# Tuning a minibinder against a DUF5615 protein

The starting design is a 68-residue minibinder that rests its second and third helices against a largely helical patch of its target, a DUF5615 domain-containing protein from an Alphaproteobacteria bacterium.

Target sequence, possibly a single domain of the protein: MSARDMASGLLFDECVDLTLAVPAFSPHAQIVLVRDILPGANDHVVLADARSRGFILVTEDAGFGRLLFHLKAPSPKGIILIALDPLPRHERLKRLMVIAAQALTHAQGAFVTIGPKTVRTRKL

Starting binder: QLSDSFDWKKYGVDKDALEKQLDALIKAKDDEGIELFVIQVINANGITSASDLELFLDAVFDYVKENQ

The two are predicted to dock like this:
């Protein structure tokens, strides 16, 4: 498989804890940070930028679901919502490191939610 | 003691050296340092499979919990 040549870029929303998420995802994809390119941008601007790049948006803000499914905003390549708040920090690191590759695969054309014990997928 | 569920020999990781470094960080109560050291070990030794990552991280954080 030419997964490396086909690997998606990821746009990381400002809410994402970089100290956990970057080590987990960087082996699998290019990462661009909203804080570097669009500091302070609102959610619809962030979503539009991810779409224009053909990137998967990575976020901890569940509000993107409302934008995509209720308000029908045009979708990026995919979305990964990290919903690990209930877990202690070392469990969040473990979960992300273990699941990152699978989550990226599932996020192609989908809204993926990474929970403590589940990966939920909803087609965009 | 670091668990043998993770295959230390496969990755050539020196368990005694790892324990010594973890012990120093635990004594210093340096939680951020432990996290950074764990990430460094993963990257330096190419621990990339999901199953091996889970076993490695369980071994390390179980050890940390037992020695706090």
């Amino acid at each position: 498989m030419s997964a490396r040549d086909m690997a998606s870029g990821l746009l990381f929303d400002e809410c994402v804890d970089l100290t956990l998420a970057v080590p987990a995802f960087s082996p699998h994809a290019q990462i661009v940070l909203v804080r570097d390119i669009l500091p302070g941008a609102n959610d619809h601007v962030v979503l539009a930028d991810a779409r224009s790049r053909g990137f998967i948006l990575v976020t901890e803000d569940a509000g993107f679901g409302r934008l995509l499914f209720h308000l029908k905003a045009p979708s990026p390549k995919g979305i990964i919502l990290i919903a690990l708040d209930p877990l202690p920090r070392h469990e969040r690191l473990k979960r992300l490191m273990v699941i990152a590759a699978q989550a990226l695969t599932h996020a192609q054309g989908a809204f993926v939610t990474i929970g403590p014990k589940t990966v939920r997928t909803r087609k965009l | 003691q670091l668990s043998d569920s993770f295959d230390w020999k496969k990755y050539g990781v020196d368990k005694d050296a790892l324990e010594k470094q973890l012990d120093a960080l635990i004594k210093a109560k340096d939680d951020e340092g432990i996290e950074l050291f764990v990430i460094q070990v993963i990257n330096a030794n190419g621990i990339t499979s999901a199953s091996d990552l889970e076993l490695f991280l369980d071994a390390v954080f179980d050890y940390v919990k037992e020695n706090q």

From the binder's second helix, Glu35 forms a salt bridge with target Arg89, Ile39 meets target Pro23 and Leu93, and Ile42 meets target Met97. From the third, Ala50 and Glu54 touch target Val98, Leu53 and Leu57 lie against target Met97, and Phe61 rests on target His90. Binder Leu57 also contacts target Lys94, which pairs with binder Asp58.

All structures and binding outcomes here are computed estimates, and none has been measured. Each step makes two replacements in the parent, the best binder so far.

## Step 1

Binder Ala50 touches target Val98, and Leu53 lies against target Met97. Do valine in place of Ala50 and proline in place of Leu53 make a better binder?

Prediction: No, a far worse one. The variant has no reliable placement on the target. Proline cannot donate a backbone hydrogen bond and may disrupt the third helix, though valine could contribute too.

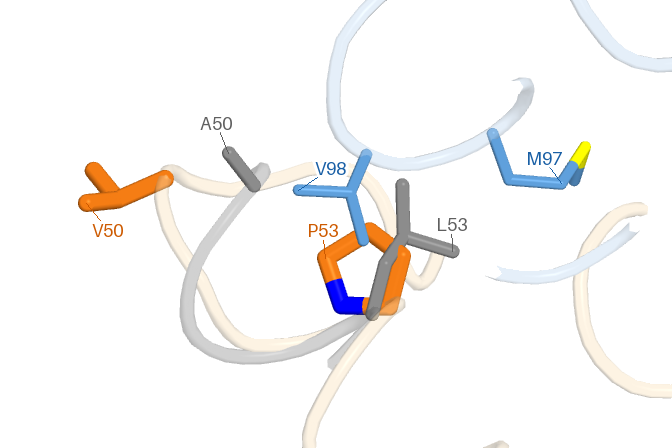
Pro53 and Val50 overlaid on the parent's pose near target Met97 and Val98, with old side chains gray, new ones orange and target residues blue. In every panel, a dashed line is a polar contact in that particular model; the discussion ignores those that don't recur across predictions.

## Step 2

At the same contacts with target Val98 and Met97, do phenylalanine in place of Ala50 and tryptophan in place of Leu53 improve complementarity?

Prediction: No, binding worsens greatly. No convincing complex emerges. Both side chains are hydrophobic, but two large rings a helical turn apart may be more than this surface can accommodate.

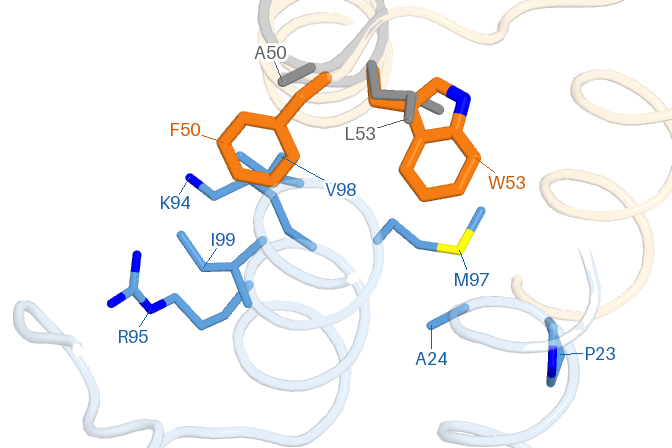
Trp53 and Phe50 overlaid on the parent's pose near target Lys94, Met97 and Val98.

## Step 3

Binder Leu57 spans target Lys94 and Met97, while Ala50 meets Val98. With tyrosine in place of Ala50 and valine in place of Leu57, is binding tightened or loosened?

Prediction: Greatly loosened, by the look of it. The binder's position becomes uncertain. Valine is shorter than leucine and less suited to a helix, so it may fall short of both partners. Tyrosine's share is unknown.

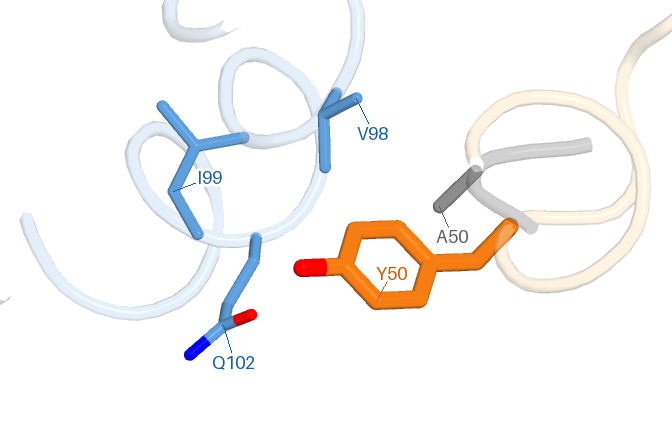
Tyr50 with target Val98, Ile99 and Gln102.

## Step 4

Binder Ile39 contacts target Pro23 and Leu93, and Glu54 touches target Val98. Do leucine in place of Ile39 and lysine in place of Glu54 give a better binder?

Prediction: No, a much worse one, without a dependable pose. Leucine branches differently and may fit less well, or the new positive charge may be unwelcome near target Lys94.

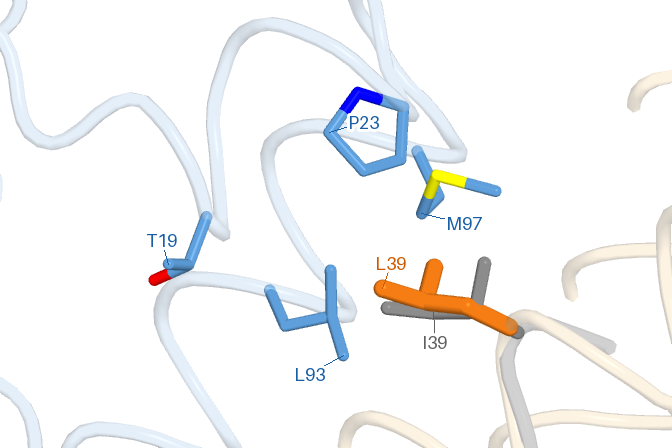
Leu39 with target Thr19, Pro23, Leu93 and Met97.

## Step 5

Binder Glu35 and Asp58 form salt bridges with target Arg89 and Lys94, respectively. Do methionine in place of Glu35 and tyrosine in place of Asp58 improve the fit?

Prediction: No, binding worsens sharply. The model cannot settle on an arrangement. Removing both acids probably leaves two positive target side chains short of partners.

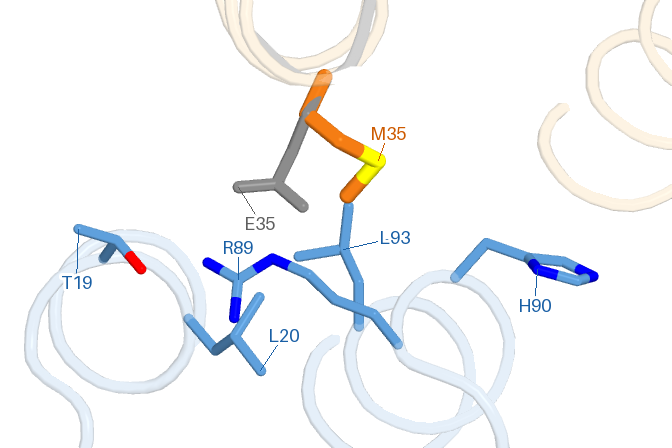
Met35 overlaid on the parent's pose near target Leu20, Arg89 and Leu93.

## Step 6

Gln21 in the binder's first helix and Ile34 in its second make no steady target contact. With lysine in place of Gln21 and threonine in place of Ile34, does binding tighten or loosen?

Prediction: Seemingly neither. The new residues also stay clear of the target, which may explain the tolerance. The parent is kept.

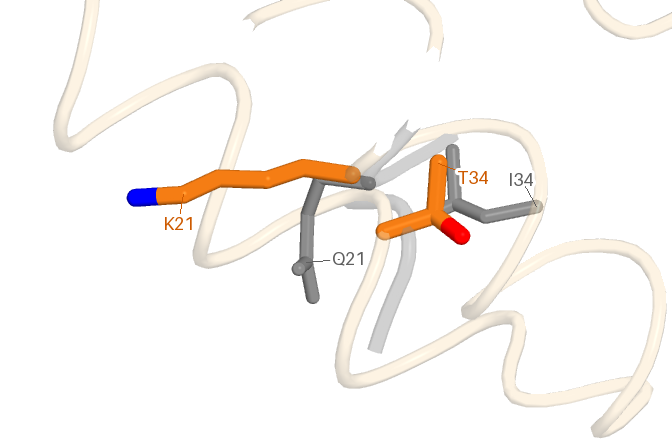
Lys21 and Thr34, with no target residue near enough to draw.

## Step 7

Binder Glu35 pairs with target Arg89, and Ala50 touches target Val98. Do phenylalanine in place of Glu35 and tryptophan in place of Ala50 make a better binder?

Prediction: No, it is about the same. Phe35 nestles against target Leu20, Arg89, His90 and Leu93, while Trp50 only grazes Val98. Binder Glu32 takes over the Arg89 salt bridge and hydrogen-bonds to target Thr19, but binder Leu57 loses Met97.

Gains and losses plausibly cancel. Bulk at position 50 is evidently tolerable in this combination, although neither replacement is carried forward.

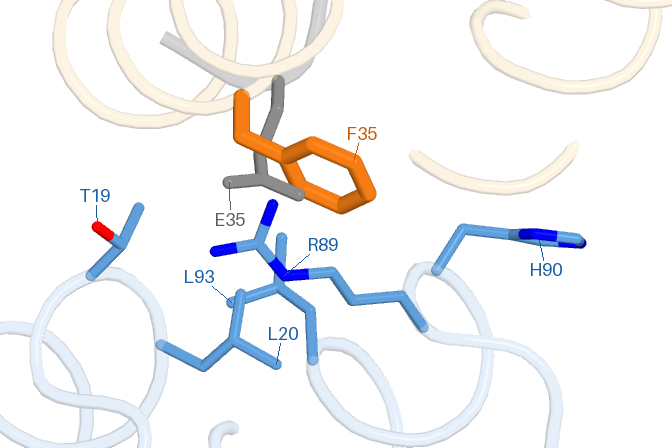
Phe35 with target Thr19, Leu20, Arg89, His90 and Leu93.

## Step 8

Binder Leu53 and Leu57 both contact target Met97, and Leu57 also meets Lys94. Do glutamine in place of Leu53 and lysine in place of Leu57 improve complementarity?

Prediction: No, binding is far worse, with no trustworthy pose. Polar groups are likely poor substitutes for leucine against methionine, and Lys57 may also repel target Lys94.

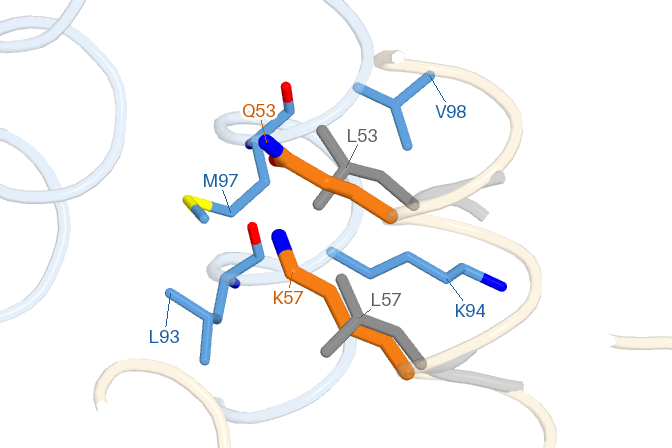
Lys57 and Gln53 overlaid on the parent's pose near target Leu93, Lys94, Met97 and Val98.

## Step 9

Neither Tyr11, in a binder loop, nor Leu55, in the third helix, touches the target consistently. With histidine in place of Tyr11 and lysine in place of Leu55, is binding tightened or loosened?

Prediction: Tightened, by the look of it. Neither new residue makes steady target contact, so the contacts do not explain the gain. An effect on the binder's own fold is possible. Both replacements enter the new parent.

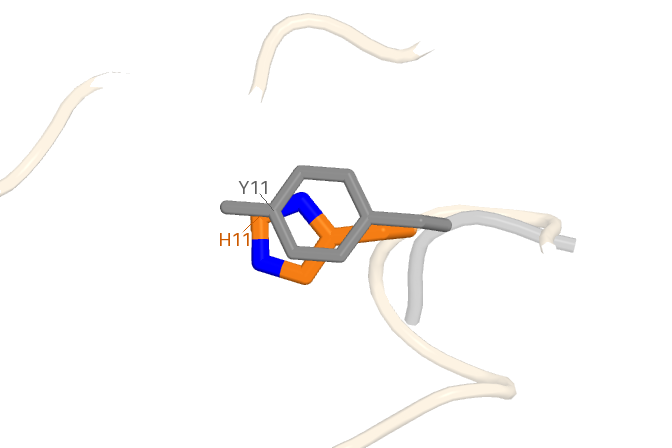
His11, with no target residue within drawing range.

## Step 10

In this parent, Glu35 still pairs with target Arg89, and Leu53 meets target Met97. Do asparagine in place of Glu35 and valine in place of Leu53 make a better binder?

Prediction: No, a far worse one. Its placement is unresolved. Asparagine cannot form the salt bridge, and valine may not reach Met97. Every substitute so far for Leu53 accompanies a large loss, though always alongside another replacement.

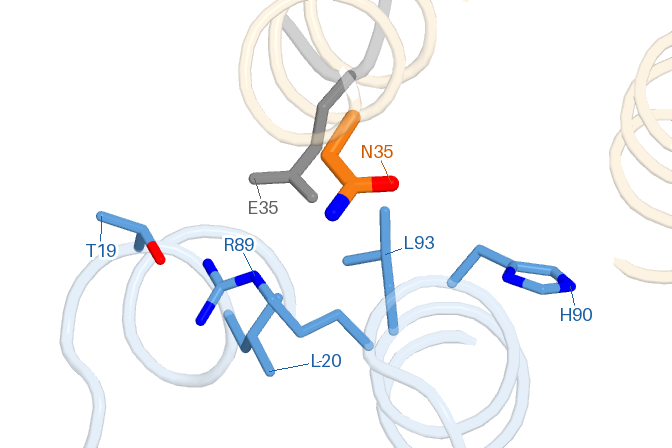
Asn35 with target Leu20, Arg89, His90 and Leu93.

## Step 11

Binder Ile39 lies against target Pro23 and Leu93, and Ile42 against target Met97. Do proline in place of Ile39 and methionine in place of Ile42 improve the fit?

Prediction: No, binding worsens greatly, and no clear docking mode remains. Proline may kink the second helix and displace several contacts, obscuring whatever methionine does.

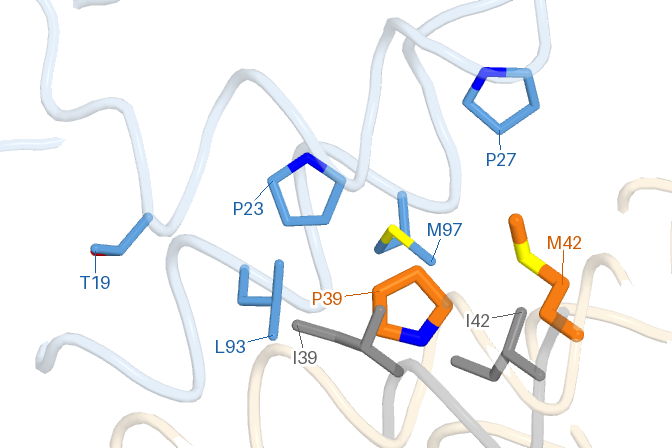
Pro39 and Met42 with target Pro23, Pro27, Leu93 and Met97.

## Step 12

Binder Phe61 rests on target His90, next to the Arg89 that binder Glu35 engages. With asparagine in place of Glu35 and serine in place of Phe61, does binding tighten or loosen?

Prediction: It appears to loosen greatly. The complex cannot be modelled with confidence. Losing a charge pair and a broad aromatic contact together probably weakens this end of the site.

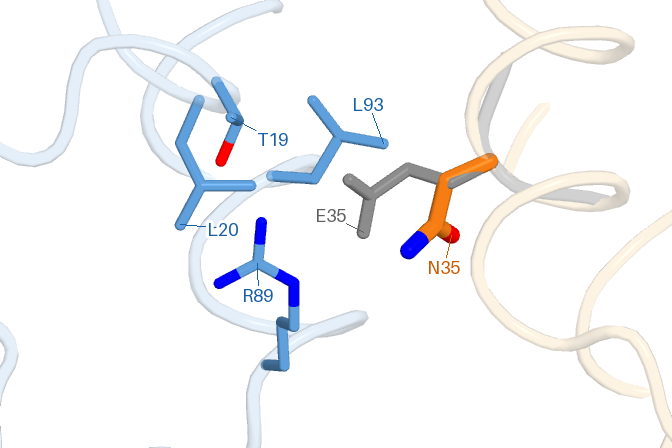
Asn35 overlaid on the parent's pose near target Leu20, Arg89 and Leu93.

## Step 13

Binder Glu35 pairs with target Arg89, and Leu53 contacts target Met97. Do lysine in place of Glu35 and phenylalanine in place of Leu53 yield a better binder?

Prediction: No, a much worse one, lacking a credible pose. Lysine may turn attraction to Arg89 into repulsion, and a rigid ring may not fit where leucine does.

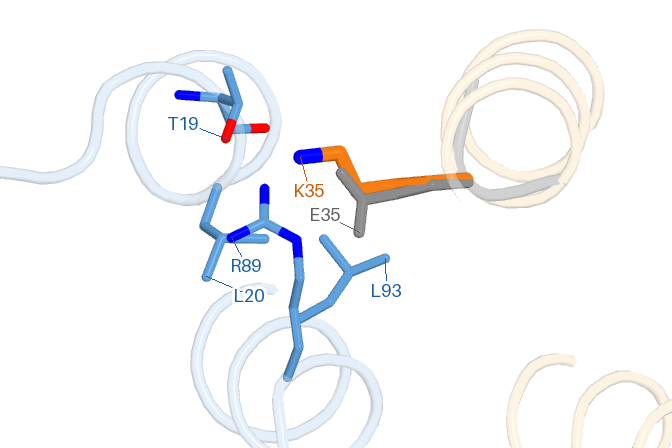
Lys35 overlaid on the parent's pose near target Leu20, Arg89 and Leu93.

## Step 14

Binder Leu57 touches target Lys94 and Met97, while Asp58 forms a salt bridge with that lysine. Do alanine in place of Leu57 and asparagine in place of Asp58 improve complementarity?

Prediction: No, binding deteriorates sharply. The binder finds no well-defined position. Target Lys94 likely loses both a nonpolar neighbor for its long side chain and a countercharge for its tip.

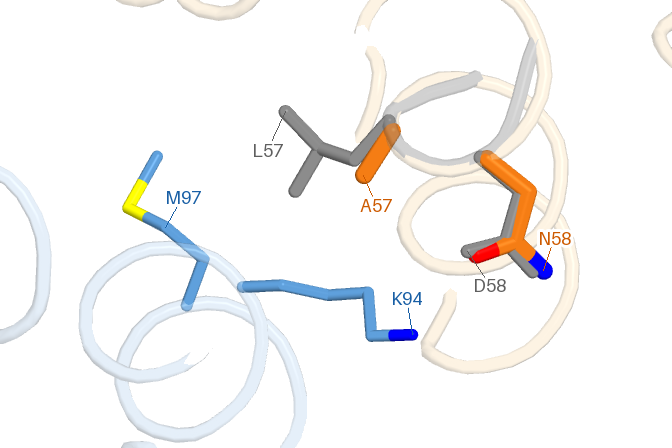
Ala57 and Asn58 overlaid on the parent's pose near target Lys94 and Met97.

## Step 15

Leu18 in the binder's first helix and Val38 in its second have no lasting target contact. With phenylalanine in place of Leu18 and alanine in place of Val38, is binding tightened or loosened?

Prediction: Tightened, it seems. Both new residues remain off the interface, but binder Glu35 gains contact with target Leu93. One larger and one smaller side chain may repack the binder and adjust its second helix. Both pass into the new parent.

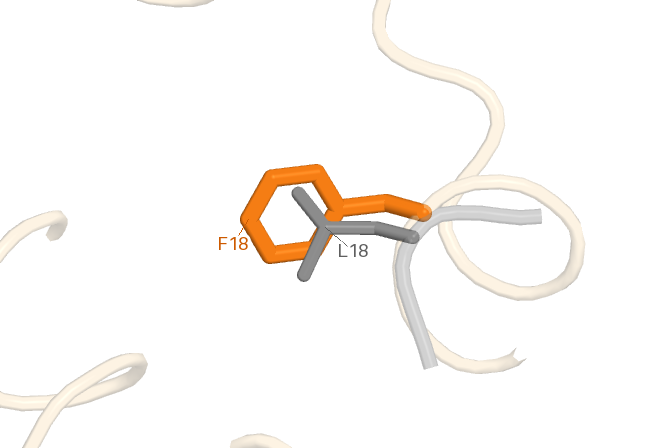
Phe18, with no target residue close enough to show.

## Step 16

Binder Ile42 contacts target Met97, while Ala50 now only brushes target Val98. Do valine in place of Ile42 and histidine in place of Ala50 make a better binder?

Prediction: No, a far worse one. Val42 keeps the Met97 contact, and His50 both touches Val98 and hydrogen-bonds to its backbone. However, binder Leu53 loses Met97, suggesting that a new bond at the edge does not make up for poorer central packing.

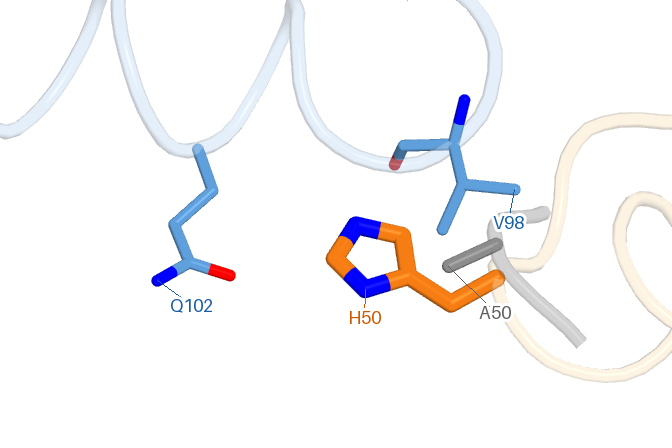
His50 with target Val98 and Gln102.

## Step 17

Binder Glu35 pairs with target Arg89 and touches Leu93, while Ala50 skims target Val98. Do aspartate in place of Glu35 and isoleucine in place of Ala50 improve the fit?

Prediction: No, binding worsens greatly, leaving the pose in doubt. Aspartate keeps the charge but may lack the reach, and isoleucine's branching near the backbone may sit awkwardly at position 50.

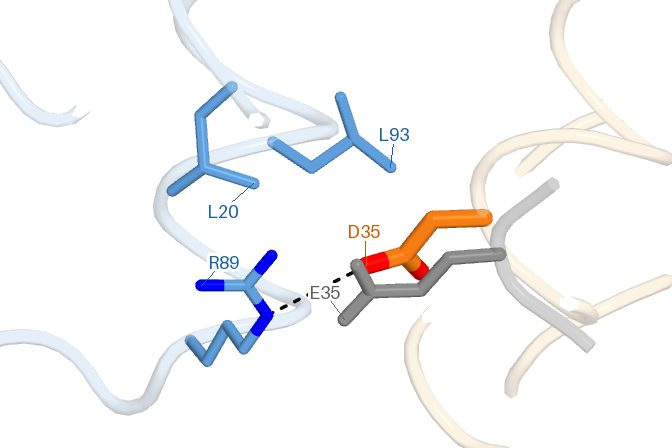
Asp35 with target Leu20, Arg89 and Leu93.

## What the target wants

The best design comes from step 15 and carries His11, Phe18, Ala38 and Lys55. It is predicted to bind far better than the start, with a confidently modelled interface.

Final binder: QLSDSFDWKKHGVDKDAFEKQLDALIKAKDDEGIELFAIQVINANGITSASDLEKFLDAVFDYVKENQ

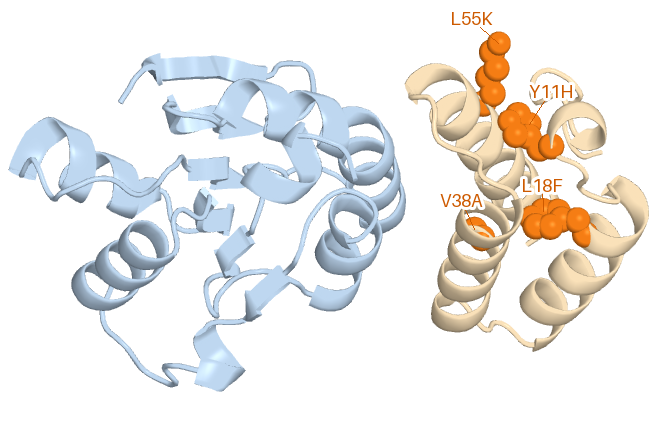
The final complex, with the target pale blue, the binder pale orange and side chains that differ from the start as orange spheres.

The predictions favor a hydrophobic center of binder Ile42, Leu53 and Leu57 around target Met97, supported by binder Ile39 against target Pro23 and binder Phe61 against target His90. They also favor acidic partners for the target's positive charges: Glu35 for Arg89 and Asp58 for Lys94. Phenylalanine at 35 is tolerated in one variant, where binder Glu32 supplies the salt bridge. Alanine suffices at binder position 50, and no larger residue tried there accompanies a gain.

The predictions disfavor prolines in the contacting helices, removing both acids, and making the central leucines shorter, polar or, at 53, aromatic. Because replacements come in pairs, these preferences remain inferences. Both predicted gains come from keeping the contact residues and changing positions that do not steadily touch the target.